A helical minibinder against PTS sugar transporter subunit IIA

The starting design is a 63-residue minibinder that lays its second helix across the target, PTS sugar transporter subunit IIA, while its first helix touches one edge of the site. All the structures here are computed models of the complex, and the binding outcomes are predictions drawn from them, with nothing measured.

Target sequence: MNYAELLRPDLVFTDLDVENRQDLYHLITTQLVRLDYVNVDFEEKLNRHEDESPTGISSNGMSIAIPHTYAAMESNPFICVAICKDSVDILQMGYNLPEPCRTFFFSNLPSSSEQLGFLQKLMSLMQDNQFAIELAKPNDPKVVFNYLYKKMK

Starting binder: DEEEEYEELLERLEDLIEMIENLEAEGEDDDDAEEALDEAFPAEYKLNKLQERRRRRRRRKRR

Modelled complex:
Amino acid sequence: MNYAELLRPDLVFTDLDVENRQDLYHLITTQLVRLDYVNVDFEEKLNRHEDESPTGISSNGMSIAIPHTYAAMESNPFICVAICKDSVDILQMGYNLPEPCRTFFFSNLPSSSEQLGFLQKLMSLMQDNQFAIELAKPNDPKVVFNYLYKKMK
Amino acid sequence: DEEEEYEELLERLEDLIEMIENLEAEGEDDDDAEEALDEAFPAEYKLNKLQERRRRRRRRKRR
């Protein structure tokens, strides 16, 4: 699948000043609702999924989270990128160990197979040290969008 | 044995992927595909962590 086509120029957020996961998820889902990507219950679904099945991962010295829900949505799929000023506490997938993360890939993909493929894609990108370096830079959202669009193609 | 654990986890993951694909192709029970995904996600991640440990061990043998 070409995940670059799921990136939206208006769904890249950088330099976010949030204190915890709940603040971040509220901030992002409020924007997703306003822009008609999701229904108002999406925040509750994201938090439920994270509580039951944490989405934090680490590879090659980089830590990210991949917040998603249990059910594929019938609306248009998307990938929303949120980069926080400071690390947000999250738990590591499968191990449930602390995994503070700055970079969040909120995802709504058309199928479970494609959701798993997105995890595989991100882990592949994380093997390149430059991926972590570029996402750690204090760049504006357009620069981040253009970079990610190129990498996910 | 770490090698045996890796191969068992890989086999399980391949089974889960096939199950997800079959369920999606039939257009039936999305809940079952989602349950399989919830197991597949951490399995995929754990395999990746095991592969990283192998790559780091191989690199340390270089001069």
């Amino acid at each position: 699948m070409n995940y670059a086509e799921l990136l939206r120029p208006d769904l890249v957020f950088t330099d976010l000043d949030v204190e915890n996961r709940q603040d971040l998820y509220h901030l992002i889902t409020t924007q997703l609702v306003r822009l008609d990507y999701v229904n108002v219950d999406f925040e509750e679904k994201l938090n439920r999924h994270e509580d039951e099945s944490p989405t934090g991962i680490s590879s090659n010295g980089m830590s990210i989270a991949i917040p998603h829900t249990y059910a594929a949505m019938e609306s248009n799929p998307f990938i929303c990128v949120a980069i926080c000023k400071d690390s947000v506490d999250i738990l590591q997938m499968g191990y449930n160990l602390p995994e503070p993360c700055r970079t969040f890939f909120f995802s709504n993909l058309p199928s479970s197979s494609e959701q798993l493929g997105f995890l595989q894609k991100l882990m592949s990108l994380m093997q390149d040290n430059q991926f972590a370096i570029e996402l750690a830079k204090p760049n504006d959202p357009k620069v981040v969008f253009n970079y990610l669009y190129k990498k996910m193609k | 044995d770490e090698e045996e654990e890796y191969e068992e986890l890989l086999e399980r993951l391949e089974d889960l992927i096939e199950m997800i694909e079959n369920l999606e192709a039939e257009g039936e029970d999305d809940d079952d595909a989602e349950e399989a995904l919830d197991e597949a996600f951490p399995a995929e991640y754990k395999l990746n962590k095991l592969q990283e440990r192998r790559r780091r061990r191989r690199r340390r043998k270089r001069r």

On the binder's first helix, I17 rests on target L116, while I20 and E24 meet target S112 and S113, the glutamate through hydrogen bonds. On the second helix, E34 and D38 lie against target Y70, and binder L37, A40, F41 and E44 surround target L116. Farther along, binder Y45 and K46 meet the target loop bearing Y95, binder N48 touches target M123, and binder K49, E52 and R55 hydrogen-bond to target S58, S59 and Q127, respectively. Each mutant is made from the working design, the best one so far, and compared with it.

Carrying F41Y, the binder is predicted to attach about as firmly as before. Binder F41 sits among target H68, M93, Q115, L116 and L119, and tyrosine keeps those neighbours while adding hydrogen bonds to the side chain and backbone of Q115. The new bonds may only repay the cost of taking a hydroxyl out of water. F41 stays.

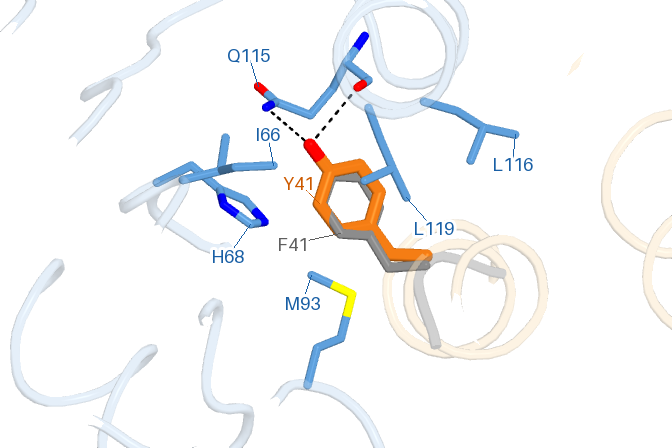
F41Y among target H68, M93, Q115, L116 and L119, with the old side chain gray, the new one orange and target residues blue. The close-ups each come from a single predicted structure, whose polar contacts are dashed; the text goes by what most predictions agree on, which may be fewer bonds.

Predicted binding by the E21D and F41H mutant resembles that of the working design. Binder E21 only grazes target S113, whereas aspartate hydrogen-bonds to it. Histidine keeps most of the phenylalanine's neighbours, trading packing against target Q115 for a bond to its backbone, and binder R55 loses its bond to target Q127. Gains and losses may cancel, and neither swap is kept.

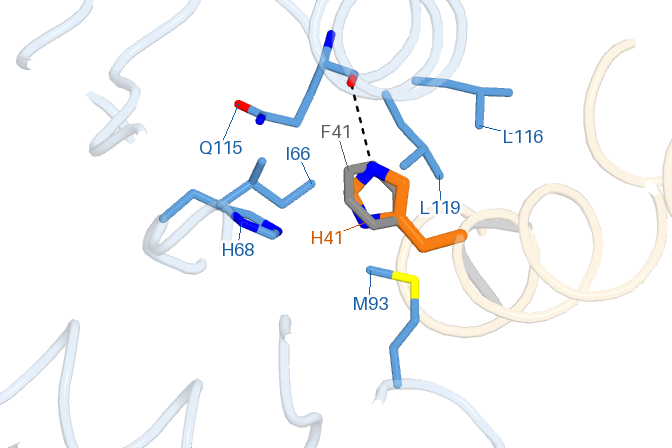
F41H with target H68, M93, Q115, L116 and L119.

The F41W mutant shows essentially no change in computed affinity. The larger ring retains the old contacts, reaches target I66 and bonds to the backbone of target Q115, while binder P42 comes against target M93. The pocket seems to accept several aromatic rings without rewarding extra size, so the starting design stands.

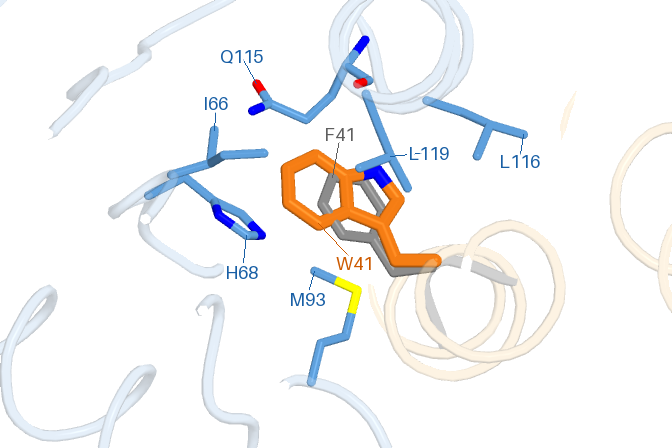
F41W with target I66, H68, M93, Q115, L116 and L119.

With E34H, the binder is expected to attach more firmly. Near the start of the second helix, glutamate lies against target Y70 and A71 and bonds to the A71 backbone. Histidine keeps only the Y70 contact, and elsewhere binder P42 meets target M93. An imidazole may suit the tyrosine ring better than a carboxylate does, though the contacts alone do not explain the gain. This mutant becomes the working design.

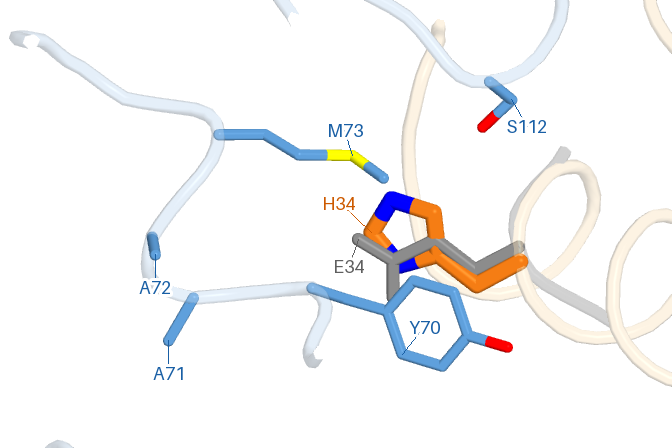
E34H beside target Y70, A71, A72 and M73.

Modelled binding by the A40G and K46E mutant falls far behind the working design. Binder A40 sets its methyl against target L116, which glycine hardly reaches. Binder K46 lies along target G94 and Y95, and glutamate replaces that packing with a hydrogen bond to Y95. Binder Y45 does pick up target M123. Lost packing and glycine's weak helix propensity are plausible causes, but the swaps cannot be judged separately, and both are dropped.

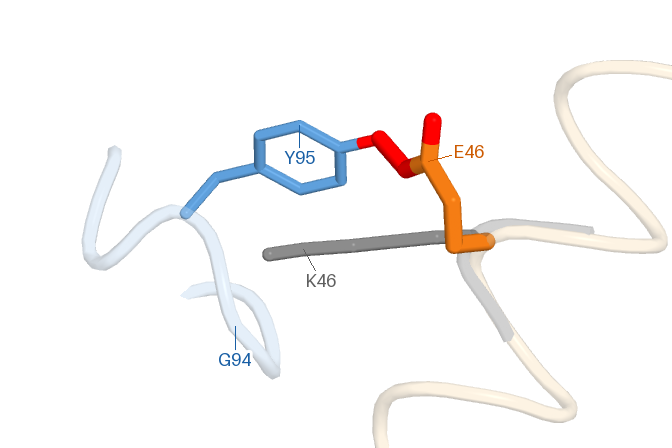
K46E next to target G94 and Y95.

Pairing D38E with N48Q brings a large loss in predicted affinity. In the working design, binder D38 rests on target Y70 and hydrogen-bonds to both it and target H49, while binder N48 touches target M123. Each swap adds a methylene and preserves the functional group. The mutant cannot be placed reliably on the target, so there are no new contacts to interpret, and it is discarded.

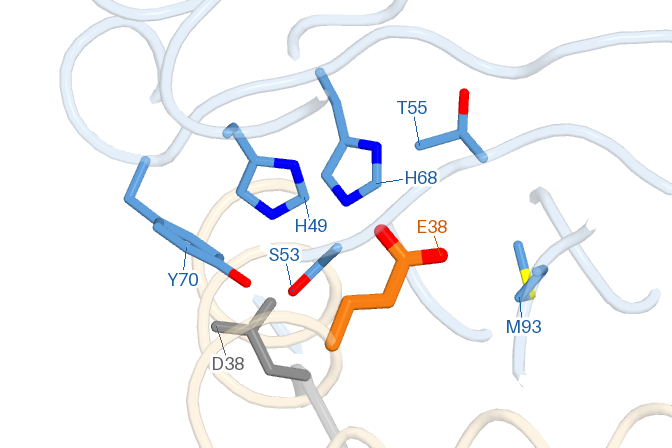
D38E laid onto the earlier design's pose, near target H49, S53, H68 and Y70.

Carrying L37H and F41Y, the binder is predicted to attach far less firmly. Binder L37 normally nestles against target S112, Q115 and L116, but histidine turns to target Y70 and bonds to target H49 and H68. The tyrosine keeps its pocket and bonds to the target backbone at S112 and L116. Meanwhile binder I20 leaves target S112, binder E24 loses the target S113 backbone, and binder D38 loses target H49. Since F41Y alone was neutral in the starting design, suspicion falls on L37H or the combination. Neither is kept.

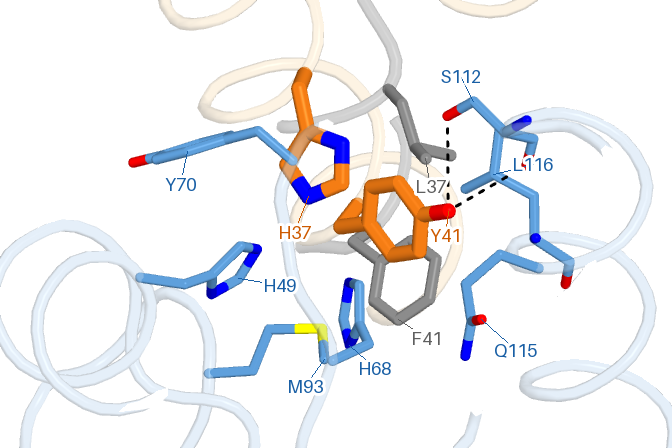
L37H and F41Y among target H49, H68, Y70, M93, S112 and L116.

Computed binding by the D38K and P42E mutant is about level with the working design. Lysine gives up the aspartate's bonds to target H49 and Y70 and leans on target S53, while position 42 moves from target M93 to G94. Binder K49 gains target Y95, but binder E44 and K46 lose target L116 and G94, respectively. The aspartate's bonds therefore seem dispensable, at least in this pairing. The working design is unchanged.

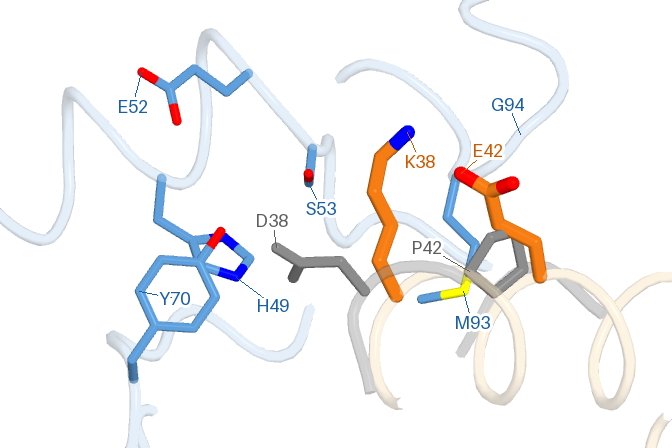
D38K and P42E with target H49, S53, Y70, M93 and G94.

The E21P and D29E mutant shows a loss in predicted affinity. Position 29, in the binder's loop, makes no lasting target contact with either side chain, and position 21 still only brushes target S113. Nearby, binder E24 loses its bonds to S113 and gains one to target S112. Proline, which lacks the amide hydrogen a helix uses, may disturb this end of the first helix, though its effect is not isolated. Both swaps are dropped.

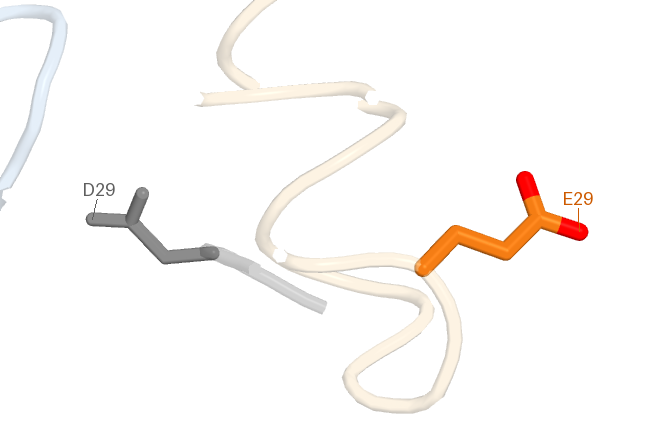
D29E, with the old binder laid onto the new pose and no target residue near enough to draw.

With L37G and F41L, the binder is expected to hold far less firmly. Glycine removes the side chain that meets target S112, Q115 and L116, and leucine replaces the ring among target H68, M93 and L119. No dependable arrangement of the complex emerges. Trimming hydrophobic residues on successive turns probably takes too much from the middle of the interface, and the mutant is set aside.

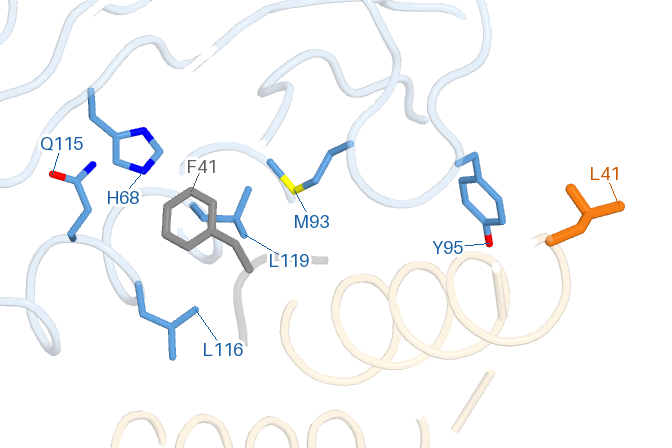
F41L laid onto the earlier design's pose, among target H68, M93, Q115, L116 and L119.

Predicted binding by the K46F mutant trails the working design by a wide margin. Phenylalanine touches target G94 and Y95 just as lysine does, but the binder shifts on the target and its Y45 loses contact with Y95. In this setting the ring may be accommodated only at its neighbour's expense. K46 stays.

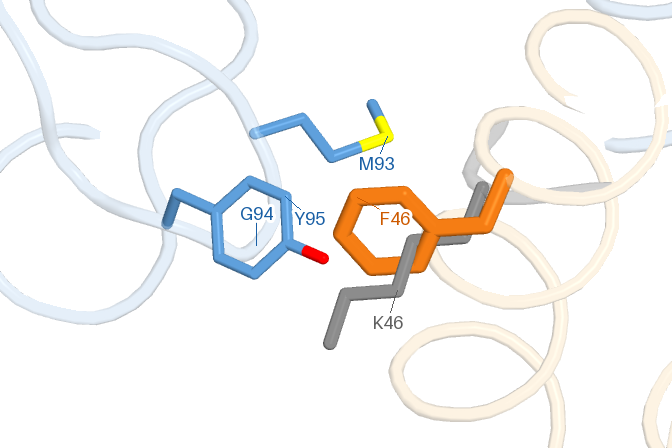
K46F beside target M93, G94 and Y95.

The I17V swap leaves computed affinity about the same. Valine is one carbon smaller and scarcely reaches target L116, against which isoleucine rests. This first-helix contact appears to contribute little, and with nothing gained, I17 is retained.

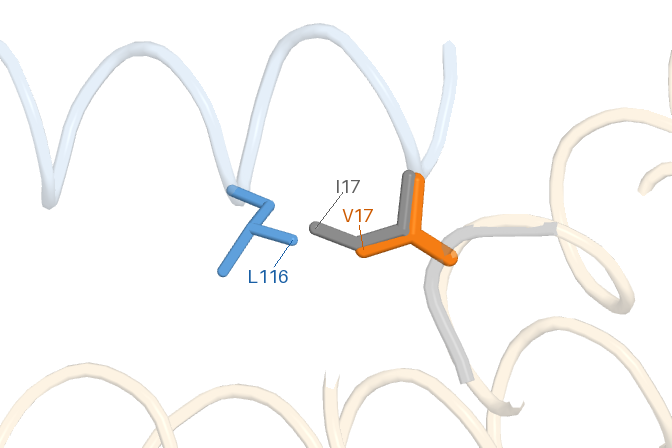
I17V facing target L116.

Carrying L37Y and K46T, the binder is predicted to attach much less firmly. Tyrosine keeps the leucine's neighbours and adds packing and a hydrogen bond to target H68, but binder D38 loses its bond to target H49. Threonine leaves target G94 and only skims Y95. Crowding at 37 or a short, branched residue in the helix at 46 could be responsible, and neither goes forward.

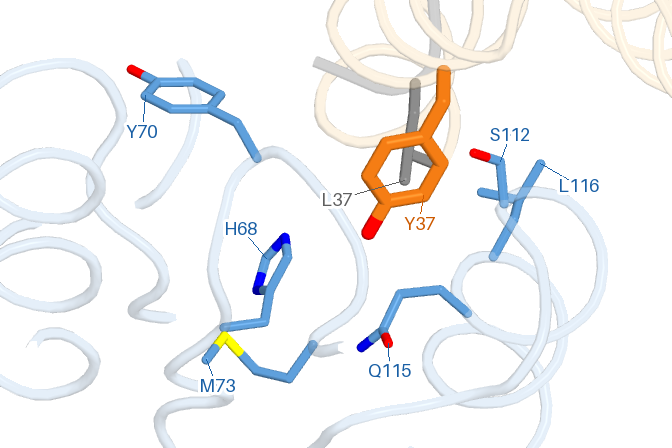
L37Y among target H68, Y70, S112, Q115 and L116.

Modelled binding with D38E alone falls far below that of the working design. Where aspartate bonds to target H49 and Y70, the glutamate mutant again has no trustworthy placement, so this swap could account for the earlier loss with N48Q. Charge is unchanged, and length alone is a poor explanation because lysine was tolerated alongside P42E. The position of the carboxylate may matter, but the contacts cannot show it. D38 stays.

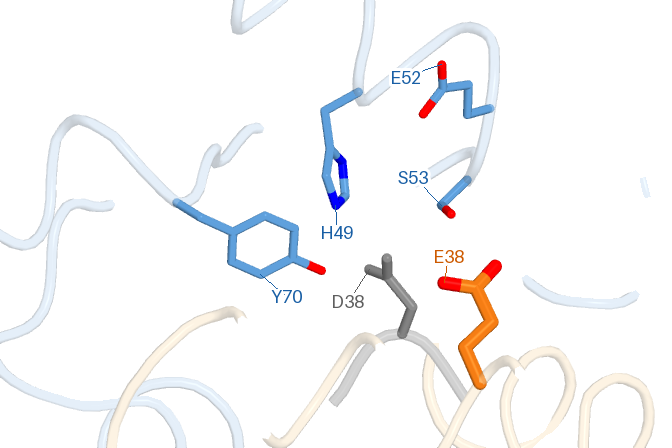
D38E laid onto the earlier design's pose, beside target H49, E52, S53 and Y70.

Combining I20L with A40W gives a large loss in predicted affinity. Leucine keeps target S112 but loses S113, and tryptophan sits on target L116 as alanine does. Binder Y45 gains target M123, yet binder I17 leaves L116 and binder E24 loses its bonds to the target backbone at S112 and S113. The bulky indole may be prying the first helix away, though I20L could share the blame. Both are dropped.

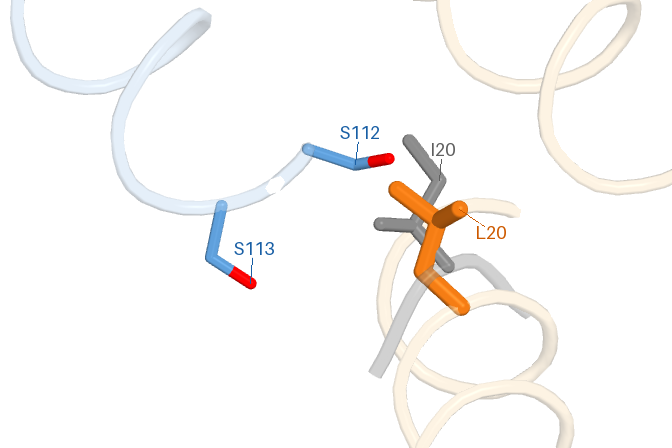
I20L next to target S112 and S113.

With A40M, the binder is expected to attach far less firmly. Methionine keeps target L116 and extends to target S112, and binder Y45 again gains target M123. However, binder I20 loses S112 and binder E24 loses its bonds to target S113. This single swap suggests that a long side chain at 40 displaces first-helix contacts worth more than those it adds. Alanine is kept.

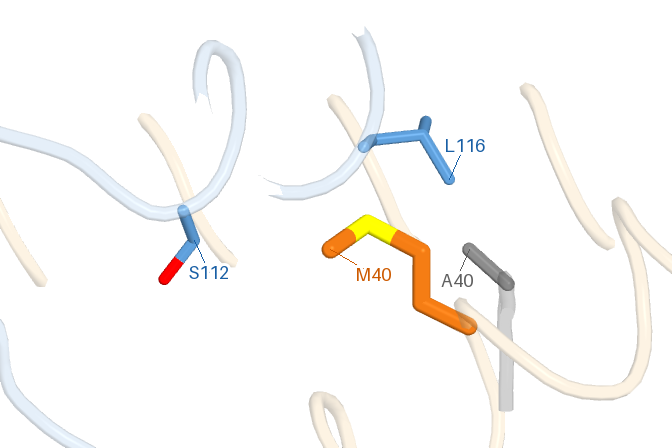
A40M against target S112 and L116.

Predicted binding by the P42V and K49Q mutant surpasses that of the working design. Valine touches target G94 where proline touched M93. Glutamine gives up the lysine's hydrogen bonds to target S58 and only brushes S58, Q92 and Y95, and binder L37 loses target L116. These contacts do not explain the gain. Removing a proline from within the second helix may relieve strain, but neither swap is tested alone. Both join E34H in the working design.

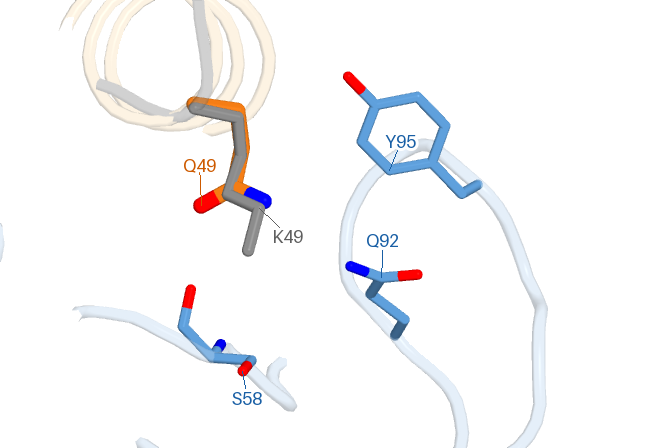
K49Q near target S58, Q92 and Y95.

K46F, made in this new background, gives no real change in computed affinity. Lysine now touches only target Y95, and phenylalanine reaches both G94 and Y95. The shift seen earlier and the loss of binder Y45's contact do not recur, which suggests that the swap's cost depends on its neighbours at 42 and 49. It is not adopted.

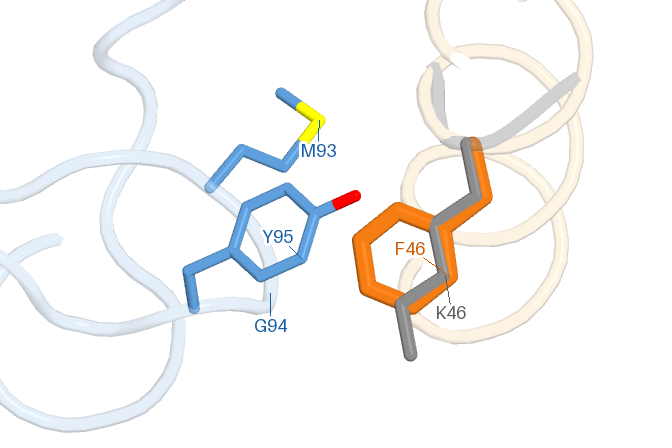
K46F in the V42 and Q49 background, beside target M93, G94 and Y95.

The best design overall carries E34H, P42V and K49Q. It is predicted to bind better than the start, and its interface is modelled with confidence.

Final binder: DEEEEYEELLERLEDLIEMIENLEAEGEDDDDAHEALDEAFVAEYKLNQLQERRRRRRRRKRR

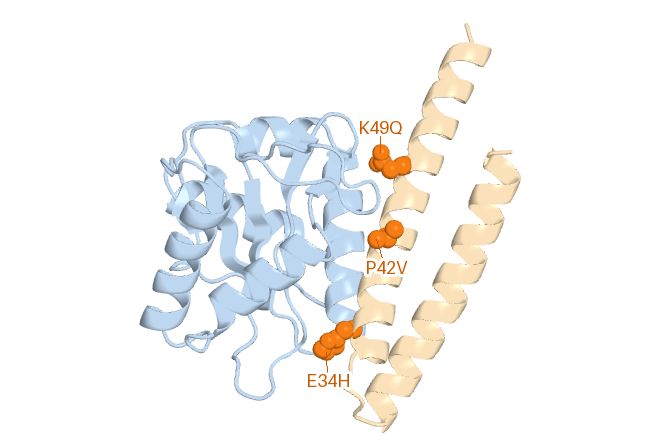
The whole final complex, with the target pale blue, the binder pale orange, and the E34H, P42V and K49Q side chains as orange spheres.

For this target, the predictions favor a closely fitted hydrophobic centre on the binder's second helix. That means an aromatic ring at 41 among target H68, M93, L116 and L119, where phenylalanine is enough, together with leucine at 37 and alanine at 40. Beside target Y70 they favor histidine over glutamate at 34 and aspartate over glutamate at 38. Valine at 42 and glutamine at 49 are favored as a pair, and nothing tried at 46 improves on lysine against target Y95. Binder E24 bonds to target S112 and S113, and some of those bonds are lost in several mutants predicted to be weaker. Binder E44, Y45, E52 and R55 also hold their places in the final interface, though none of these, nor E24, was varied.

The predictions argue against bulk at 40 and glutamate at 38 and, from paired swaps only, against glycine at 37 or 40, rings at 37 and proline at 21. Extra hydrogen bonds or contacts are no guarantee of better predicted binding here, so a new side chain is best judged by what it does to its helix and its neighbours as well as by what it touches.